Client: My target is a polyketide cyclase from Actinomycetes: MATISRTFTVAADLPRAVAYLRDFSNAEEWEPGTVSCDRLDAGEIRVGSTWHNASKLAGISTELIYELTEQAPDRLRFIGTNKTATSDDTMEFRAVGDGTEITYTAQITFNGAAKLADWPARLLFERVGGEVVDNLTGVLGKP
My starting minibinder is: QGFYDLSKEQQKEVLRLLRMYRQETAELLRLLDAGDPANADLIDEKFYRISSLVEQIQEIYNQ

Folding the sequences together gives this model.
């Protein structure tokens, strides 16, 4: 299991930050390597909404189905799955002045022999993790 | 299914792949420790090769 966590501040207020990240299609704008992140269901985004995510990092192509599993005024949780891995992504939001502090935590669990990917995956994600912070502060504003 | 549930031929192949995995991960560490931006493509190739080795091992266990 590989765990990556980052805490950073954006200029957008809490409702705007939550609304932007709740639409997981926006991962195309902030997640390094995302080729596409397309919503699969219709209507208002709600717990149970799903997205097909296609990503490519270091020449490695990965596809996951993400589901929004928790939605609260200050917290979101997405679970992404495929045959080899589960990604558990939590986003916690705290108002700081007129802006928002975001804590983004991803836990990646690999199945069976794919657990050998734990150590290399953590290094790959740490190598690109600063880009997530830069992209989100770019979209939601620097404090 | 554990390692000793595999056939002897499968056990040999998993060990061969694990030795390659160890070699590639050690090389990845050396490249990352060096911190040289000129190695970026080689580092990506190592991640790709390690991913391929893991997939091959998983396929053996799924037979």
């Amino acid at each position: 299991m590989a765990t990556i966590s980052r805490t950073f501040t954006v200029a957008a207020d809490l409702p705007r930050a939550v609304a932007y990240l709740r639409d997981f299609s926006n991962a195309e704008e902030w997640e390094p390597g995302t080729v596409s992140c397309d919503r699969l269901d219709a209507g208002e985004i709600r717990v149970g909404s799903t997205w097909h995510n296609a990503s490519k990092l270091a020449g490695i192509s990965t596809e996951l189905i993400y589901e929004l599993t928790e939605q609260a005024p200050d917290r979101l949780r997405f679970i992404g799955t495929n045959k080899t891995a589960t990604s558990d992504d939590t986003m916690e939001f705290r108002a700081v002045g007129d802006g928002t502090e975001i804590t983004y935590t991803a836990q990646i669990t690999f199945n069976g022999a794919a657990k050998l990917a734990d150590w290399p995956a953590r290094l790959l994600f740490e190598r690109v993790g600063g880009e997530v912070v830069d992209n989100l502060t770019g979209v939601l504003g620097k404090p | 299914q554990g390692f000793y549930d595999l056939s002897k031929e499968q056990q040999k192949e998993v060990l061969r792949l694990l030795r390659m995995y160890r070699q590639e991960t050690a090389e990845l560490l050396r490249l990352l420790d060096a911190g040289d931006p000129a190695n970026a493509d080689l580092i990506d190739e190592k991640f790709y090769r390690i991913s391929s080795l893991v997939e091959q091992i998983q396929e053996i266990y799924n037979q």
Where is the site?

Consultant: It covers a largely nonpolar helical stretch of the target, from Ala113 to Arg127, plus strand residue Ile60 and loop residues Ala58, Gly59 and Thr84. All structures and outcomes here are computed, not measured. Each mutant is compared with the parent sequence, the best binder so far.

Client: Proline in place of Leu28 and asparagine in place of Asp44: keep or toss?

Consultant: Toss; predicted binding worsens. Proline may disrupt the binder's first helix, but neither design is placed reliably enough to show contacts.

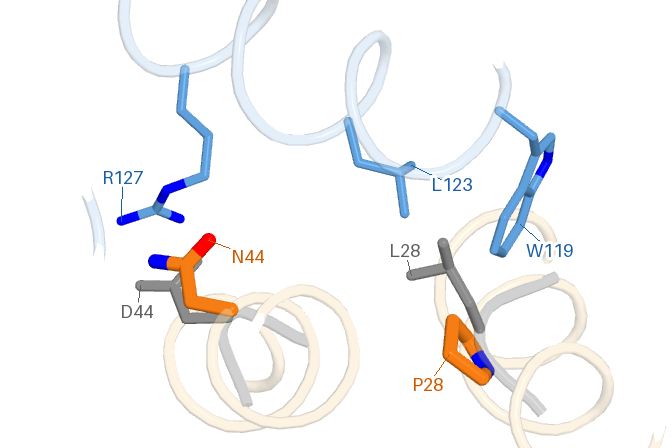
Proline at 28 and asparagine at 44 near target Trp119, Leu123 and Arg127, with old side chains gray, new ones orange and target residues blue. Throughout, dashed lines are the polar contacts of just the one model drawn; a bond that most other predictions lack is treated as absent in the text.

Client: Is glycine in place of Thr25 better, worse or the same?

Consultant: Worse, by prediction. The binder's placement remains uncertain, so contacts cannot say why.

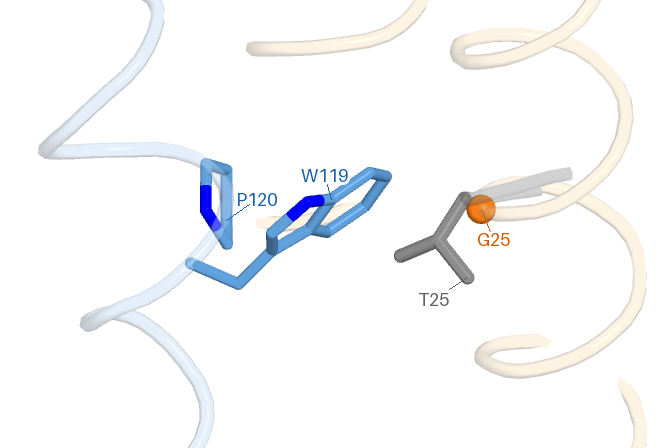
Glycine at 25, with target Trp119 and Pro120.

Client: Is binding diminished with valine in place of Thr25 and isoleucine in place of Asp44?

Consultant: Yes, predicted binding is diminished, again with no dependable interface to interpret.

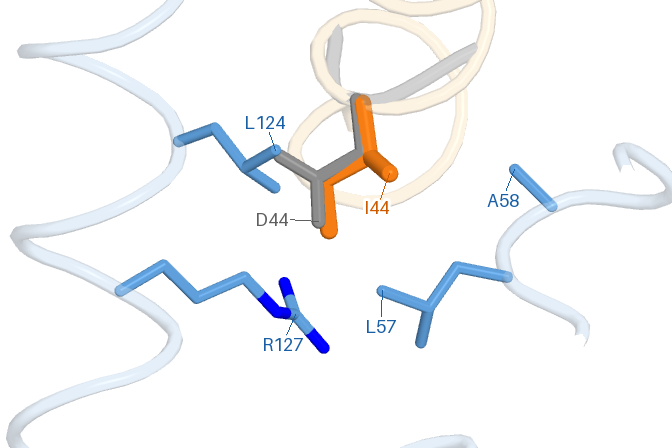
Isoleucine at 44, with target Ala58, Leu124 and Arg127.

Client: How would you describe the impact of valine in place of Gln58?

Consultant: Positive, the predictions say, so it enters the parent sequence. The binder now has a defined placement, with Val58 in its second helix against target Ala113 and Ala114. Their methyl groups probably suit a nonpolar neighbor.

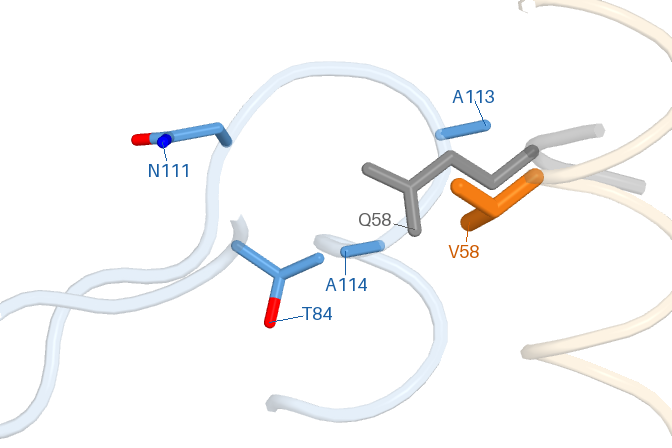
Valine at 58, with target Ala113 and Ala114.

Client: What happens with phenylalanine in place of Ser51?

Consultant: Predicted binding improves greatly, and the mutation stays. Serine touches only target Ile60; the ring also reaches Ala117, Pro120, Ala121 and Leu124, apparently filling a hydrophobic pocket. Binder Asp44 loses contact with target Ala58.

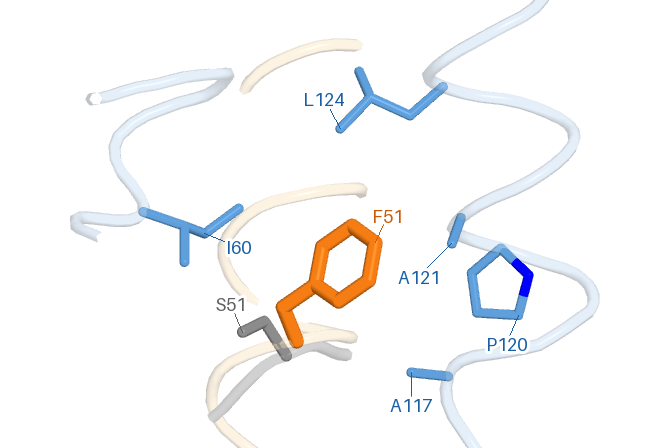
Phenylalanine at 51, with target Ile60, Ala117, Pro120, Ala121 and Leu124.

Client: Glutamine in place of Arg19: keep or toss?

Consultant: Either; predicted binding is about level, so Arg19 stays. Neither residue makes lasting contact with the target.

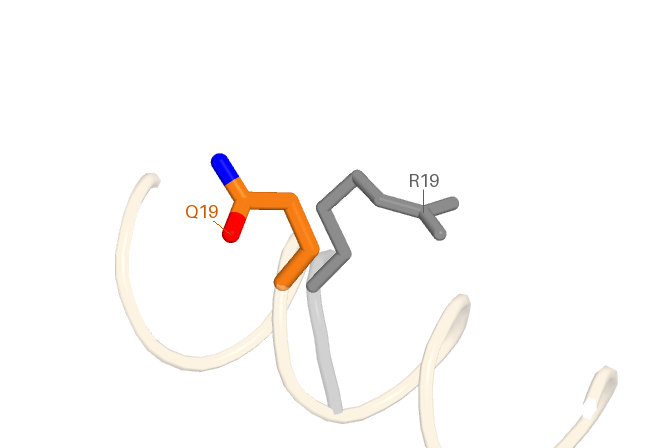
Glutamine at 19, with no target residue close enough to draw.

Client: Is the mutant with asparagine in place of Asp44 and tryptophan in place of Phe51 better, worse or the same?

Consultant: Worse, as modelled. Position 44 trades a salt bridge with target Arg127 for contact with Ala58. Tryptophan keeps target Ile60 and Ala117 and gains Phe110, but loses Pro120, Ala121 and Leu124. It may be too bulky, though either mutation could be responsible.

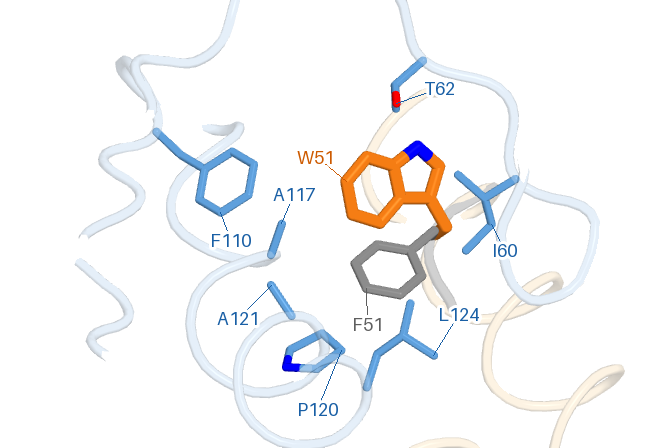
Tryptophan at 51, with target Ile60, Phe110 and Ala117.

Client: Is binding diminished with glycine in place of Thr25 and valine in place of Leu29?

Consultant: No, predicted binding is enhanced, and both carry forward. Both positions largely let go of target Trp119, while binder Tyr21 now rests against it. Smaller side chains may make room for that aromatic pairing, though glycine alone fares worse in the starting design.

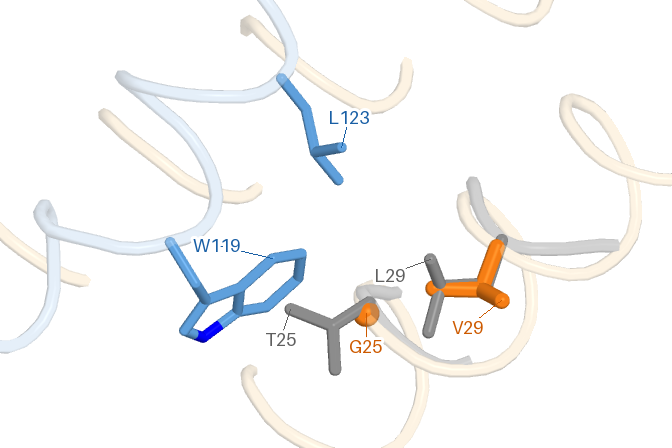
Glycine at 25 and valine at 29, with target Trp119 and Leu123.

Client: What is the impact of lysine in place of Leu32?

Consultant: Negligible, by prediction, so Leu32 stays. Both lie against target Leu123. Added contacts, from binder Ala40 to target Arg127 and binder Tyr48 to target Ala58 and Ile60, bring no evident benefit.

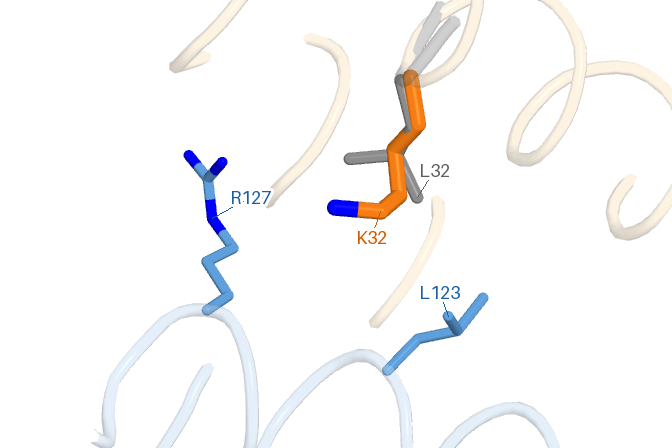
Lysine at 32, with target Leu123 and Arg127.

Client: What happens with tryptophan in place of Tyr48?

Consultant: Binding is expected to stay level, and Tyr48 remains. Either ring leans on target Gly59.

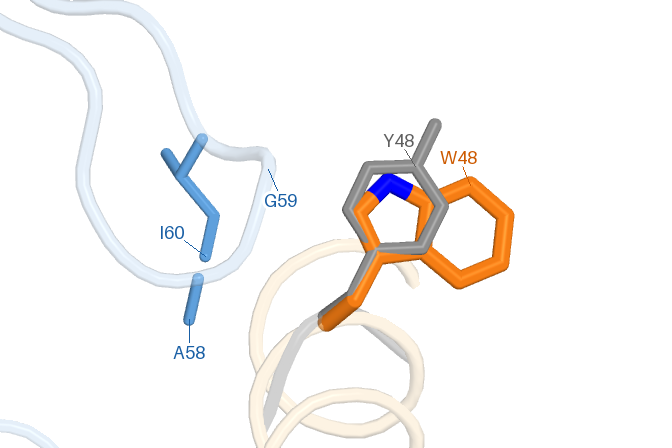
Tryptophan at 48, with target Ala58, Gly59 and Ile60.

Client: Lysine in place of Tyr21 and glutamine in place of Val54: keep or toss?

Consultant: Toss; predicted binding worsens sharply. Lysine keeps the hydrogen bond to target Leu116's backbone and still touches Trp119, but loses the Trp119 hydrogen bond and the Leu116 packing. Glutamine swaps contact with target Ala114 for a hydrogen bond to Ala113's backbone. Binder Phe51 and Ile57 lose target Ala117 and Leu116 respectively, although binder Ile50 gains Trp119. Polar side chains probably suit this greasy patch poorly, but the two effects cannot be separated.

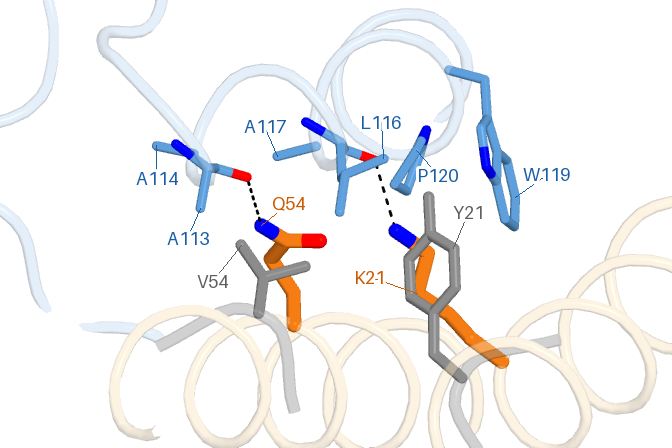
Lysine at 21 and glutamine at 54, with target Ala113, Leu116 and Trp119.

Client: Is tyrosine in place of Phe51 better, worse or the same?

Consultant: Far worse, by prediction. Tyrosine hydrogen-bonds to target Ala121's backbone but loses Leu124, and binder Val54 loses target Ala117. Burying a hydroxyl here probably costs more than the bond repays.

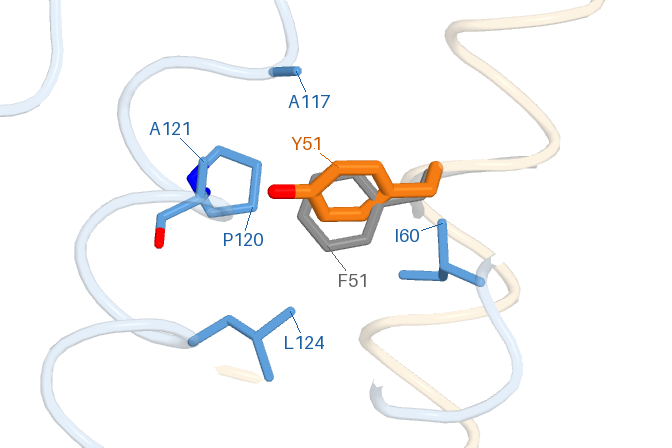
Tyrosine at 51, with target Ile60, Ala121 and Leu124.

Client: Is binding diminished with leucine in place of both Asp44 and Phe47?

Consultant: Yes, predicted binding falls greatly. Leu44 gives up the salt bridge to target Arg127 and only grazes Leu124. Leu47 keeps target Leu123 and Leu124 and adds Pro120. The broad ring may be missed, but the contacts do not settle the cause.

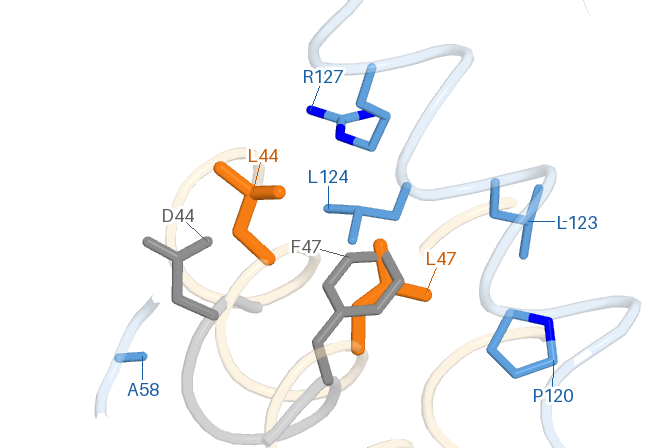
Leucines at 44 and 47, with target Pro120, Leu123, Leu124 and Arg127.

Client: How would you describe the impact of lysine in place of Tyr48?

Consultant: Negligible in the model, so the parent sequence stands. Lysine keeps target Gly59 and adds Ala58, suggesting that this loop needs no aromatic partner.

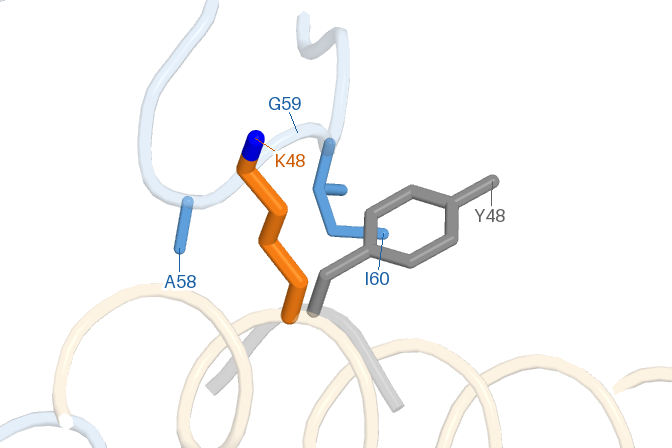
Lysine at 48, with target Ala58, Gly59 and Ile60.

Client: What happens with tyrosine in place of Asp44?

Consultant: Predicted binding stays level, and Asp44 remains. Packing against target Ala58 and Leu124 replaces the Arg127 salt bridge, which therefore seems replaceable.

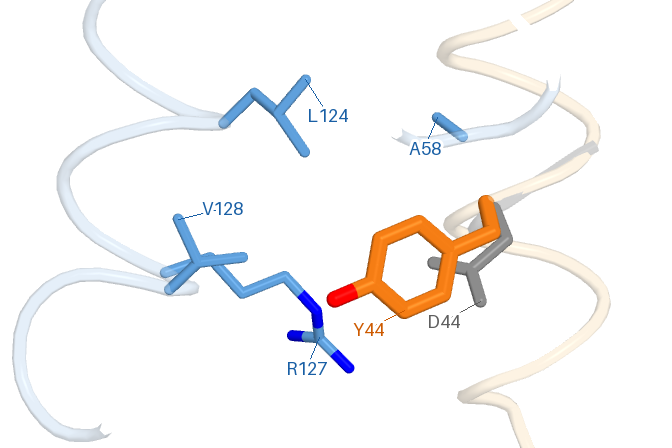
Tyrosine at 44, with target Ala58, Leu124 and Arg127.

Client: Methionine in place of Leu32: keep or toss?

Consultant: Either; predicted binding is essentially unaffected, so Leu32 stays. Contact with target Leu123 thins, while binder Ala40's backbone gains a hydrogen bond to target Arg127.

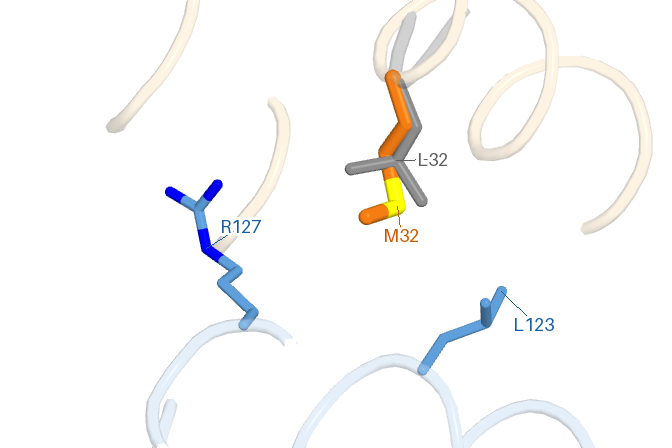
Methionine at 32, with target Leu123 and Arg127.

Client: With methionine in place of Val29 and isoleucine in place of Glu55, is binding better, worse or the same?

Consultant: Better, as predicted, and both join the parent sequence. Neither old residue steadily touches the target. Met29 brushes target Trp119 and Leu123, while Ile55 meets target Ile60. Binder Tyr48 gains target Ala58 and Ile60, and binder Ala40 bonds to target Arg127. Wider nonpolar coverage may help, though neither mutation can take sole credit.

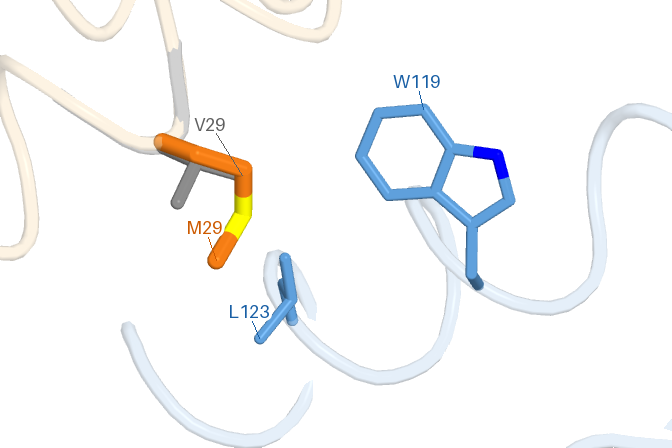
Methionine at 29, with target Trp119 and Leu123.

Client: Is binding diminished with methionine in place of Phe47 and leucine in place of Ile50?

Consultant: Yes, modelled binding drops steeply. Position 47 loses target Pro120, which position 50 retains. Leu50 and Met29 now press on target Trp119, while binder Tyr21 loses its packing and hydrogen bond there, and binder Ala40 releases target Arg127. Losing the ring at 47, displacing Tyr21, or both could explain it.

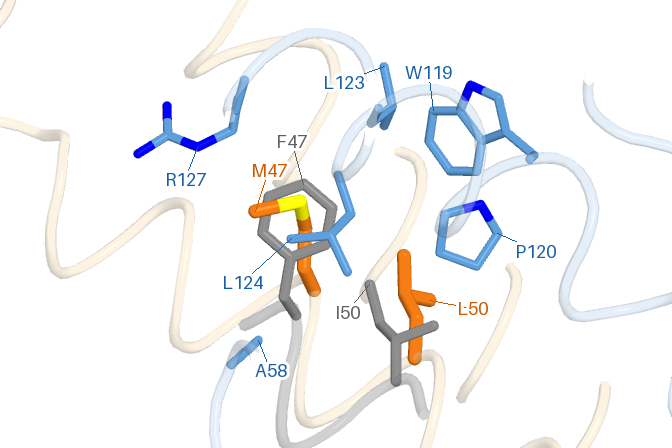
Methionine at 47 and leucine at 50, with target Trp119, Pro120 and Arg127.

Client: Which design is best overall?

Consultant: The one with Gly25, Met29, Phe51, Ile55 and Val58, predicted to bind far better than the start: QGFYDLSKEQQKEVLRLLRMYRQEGAELMRLLDAGDPANADLIDEKFYRIFSLVIQIVEIYNQ

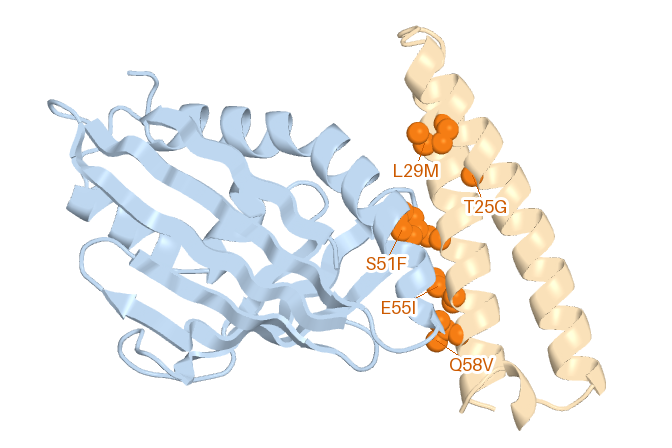
The final complex, target pale blue and binder pale orange, with side chains that differ from the start as orange spheres.

Client: What does this target want from a binder?

Consultant: The predictions favor a nonpolar face on the binder's second helix. Phe51 fills the pocket between target Ile60 and the target helix, and Val58 covers target Ala113 and Ala114. Paired mutations give less direct support for Phe47 against target Leu123 and Leu124, branched nonpolar residues at 50, 54 and 55, and Tyr21 with room to reach target Leu116 and Trp119. Binder positions 19, 32, 44 and 48 tolerate some change.

The predictions argue against serine or tyrosine at 51 and, less certainly, tryptophan there, flexible polar residues at 21 and 54, and removing the ring at 47. Above all, they favor keeping snug nonpolar packing over trading it for an extra hydrogen bond.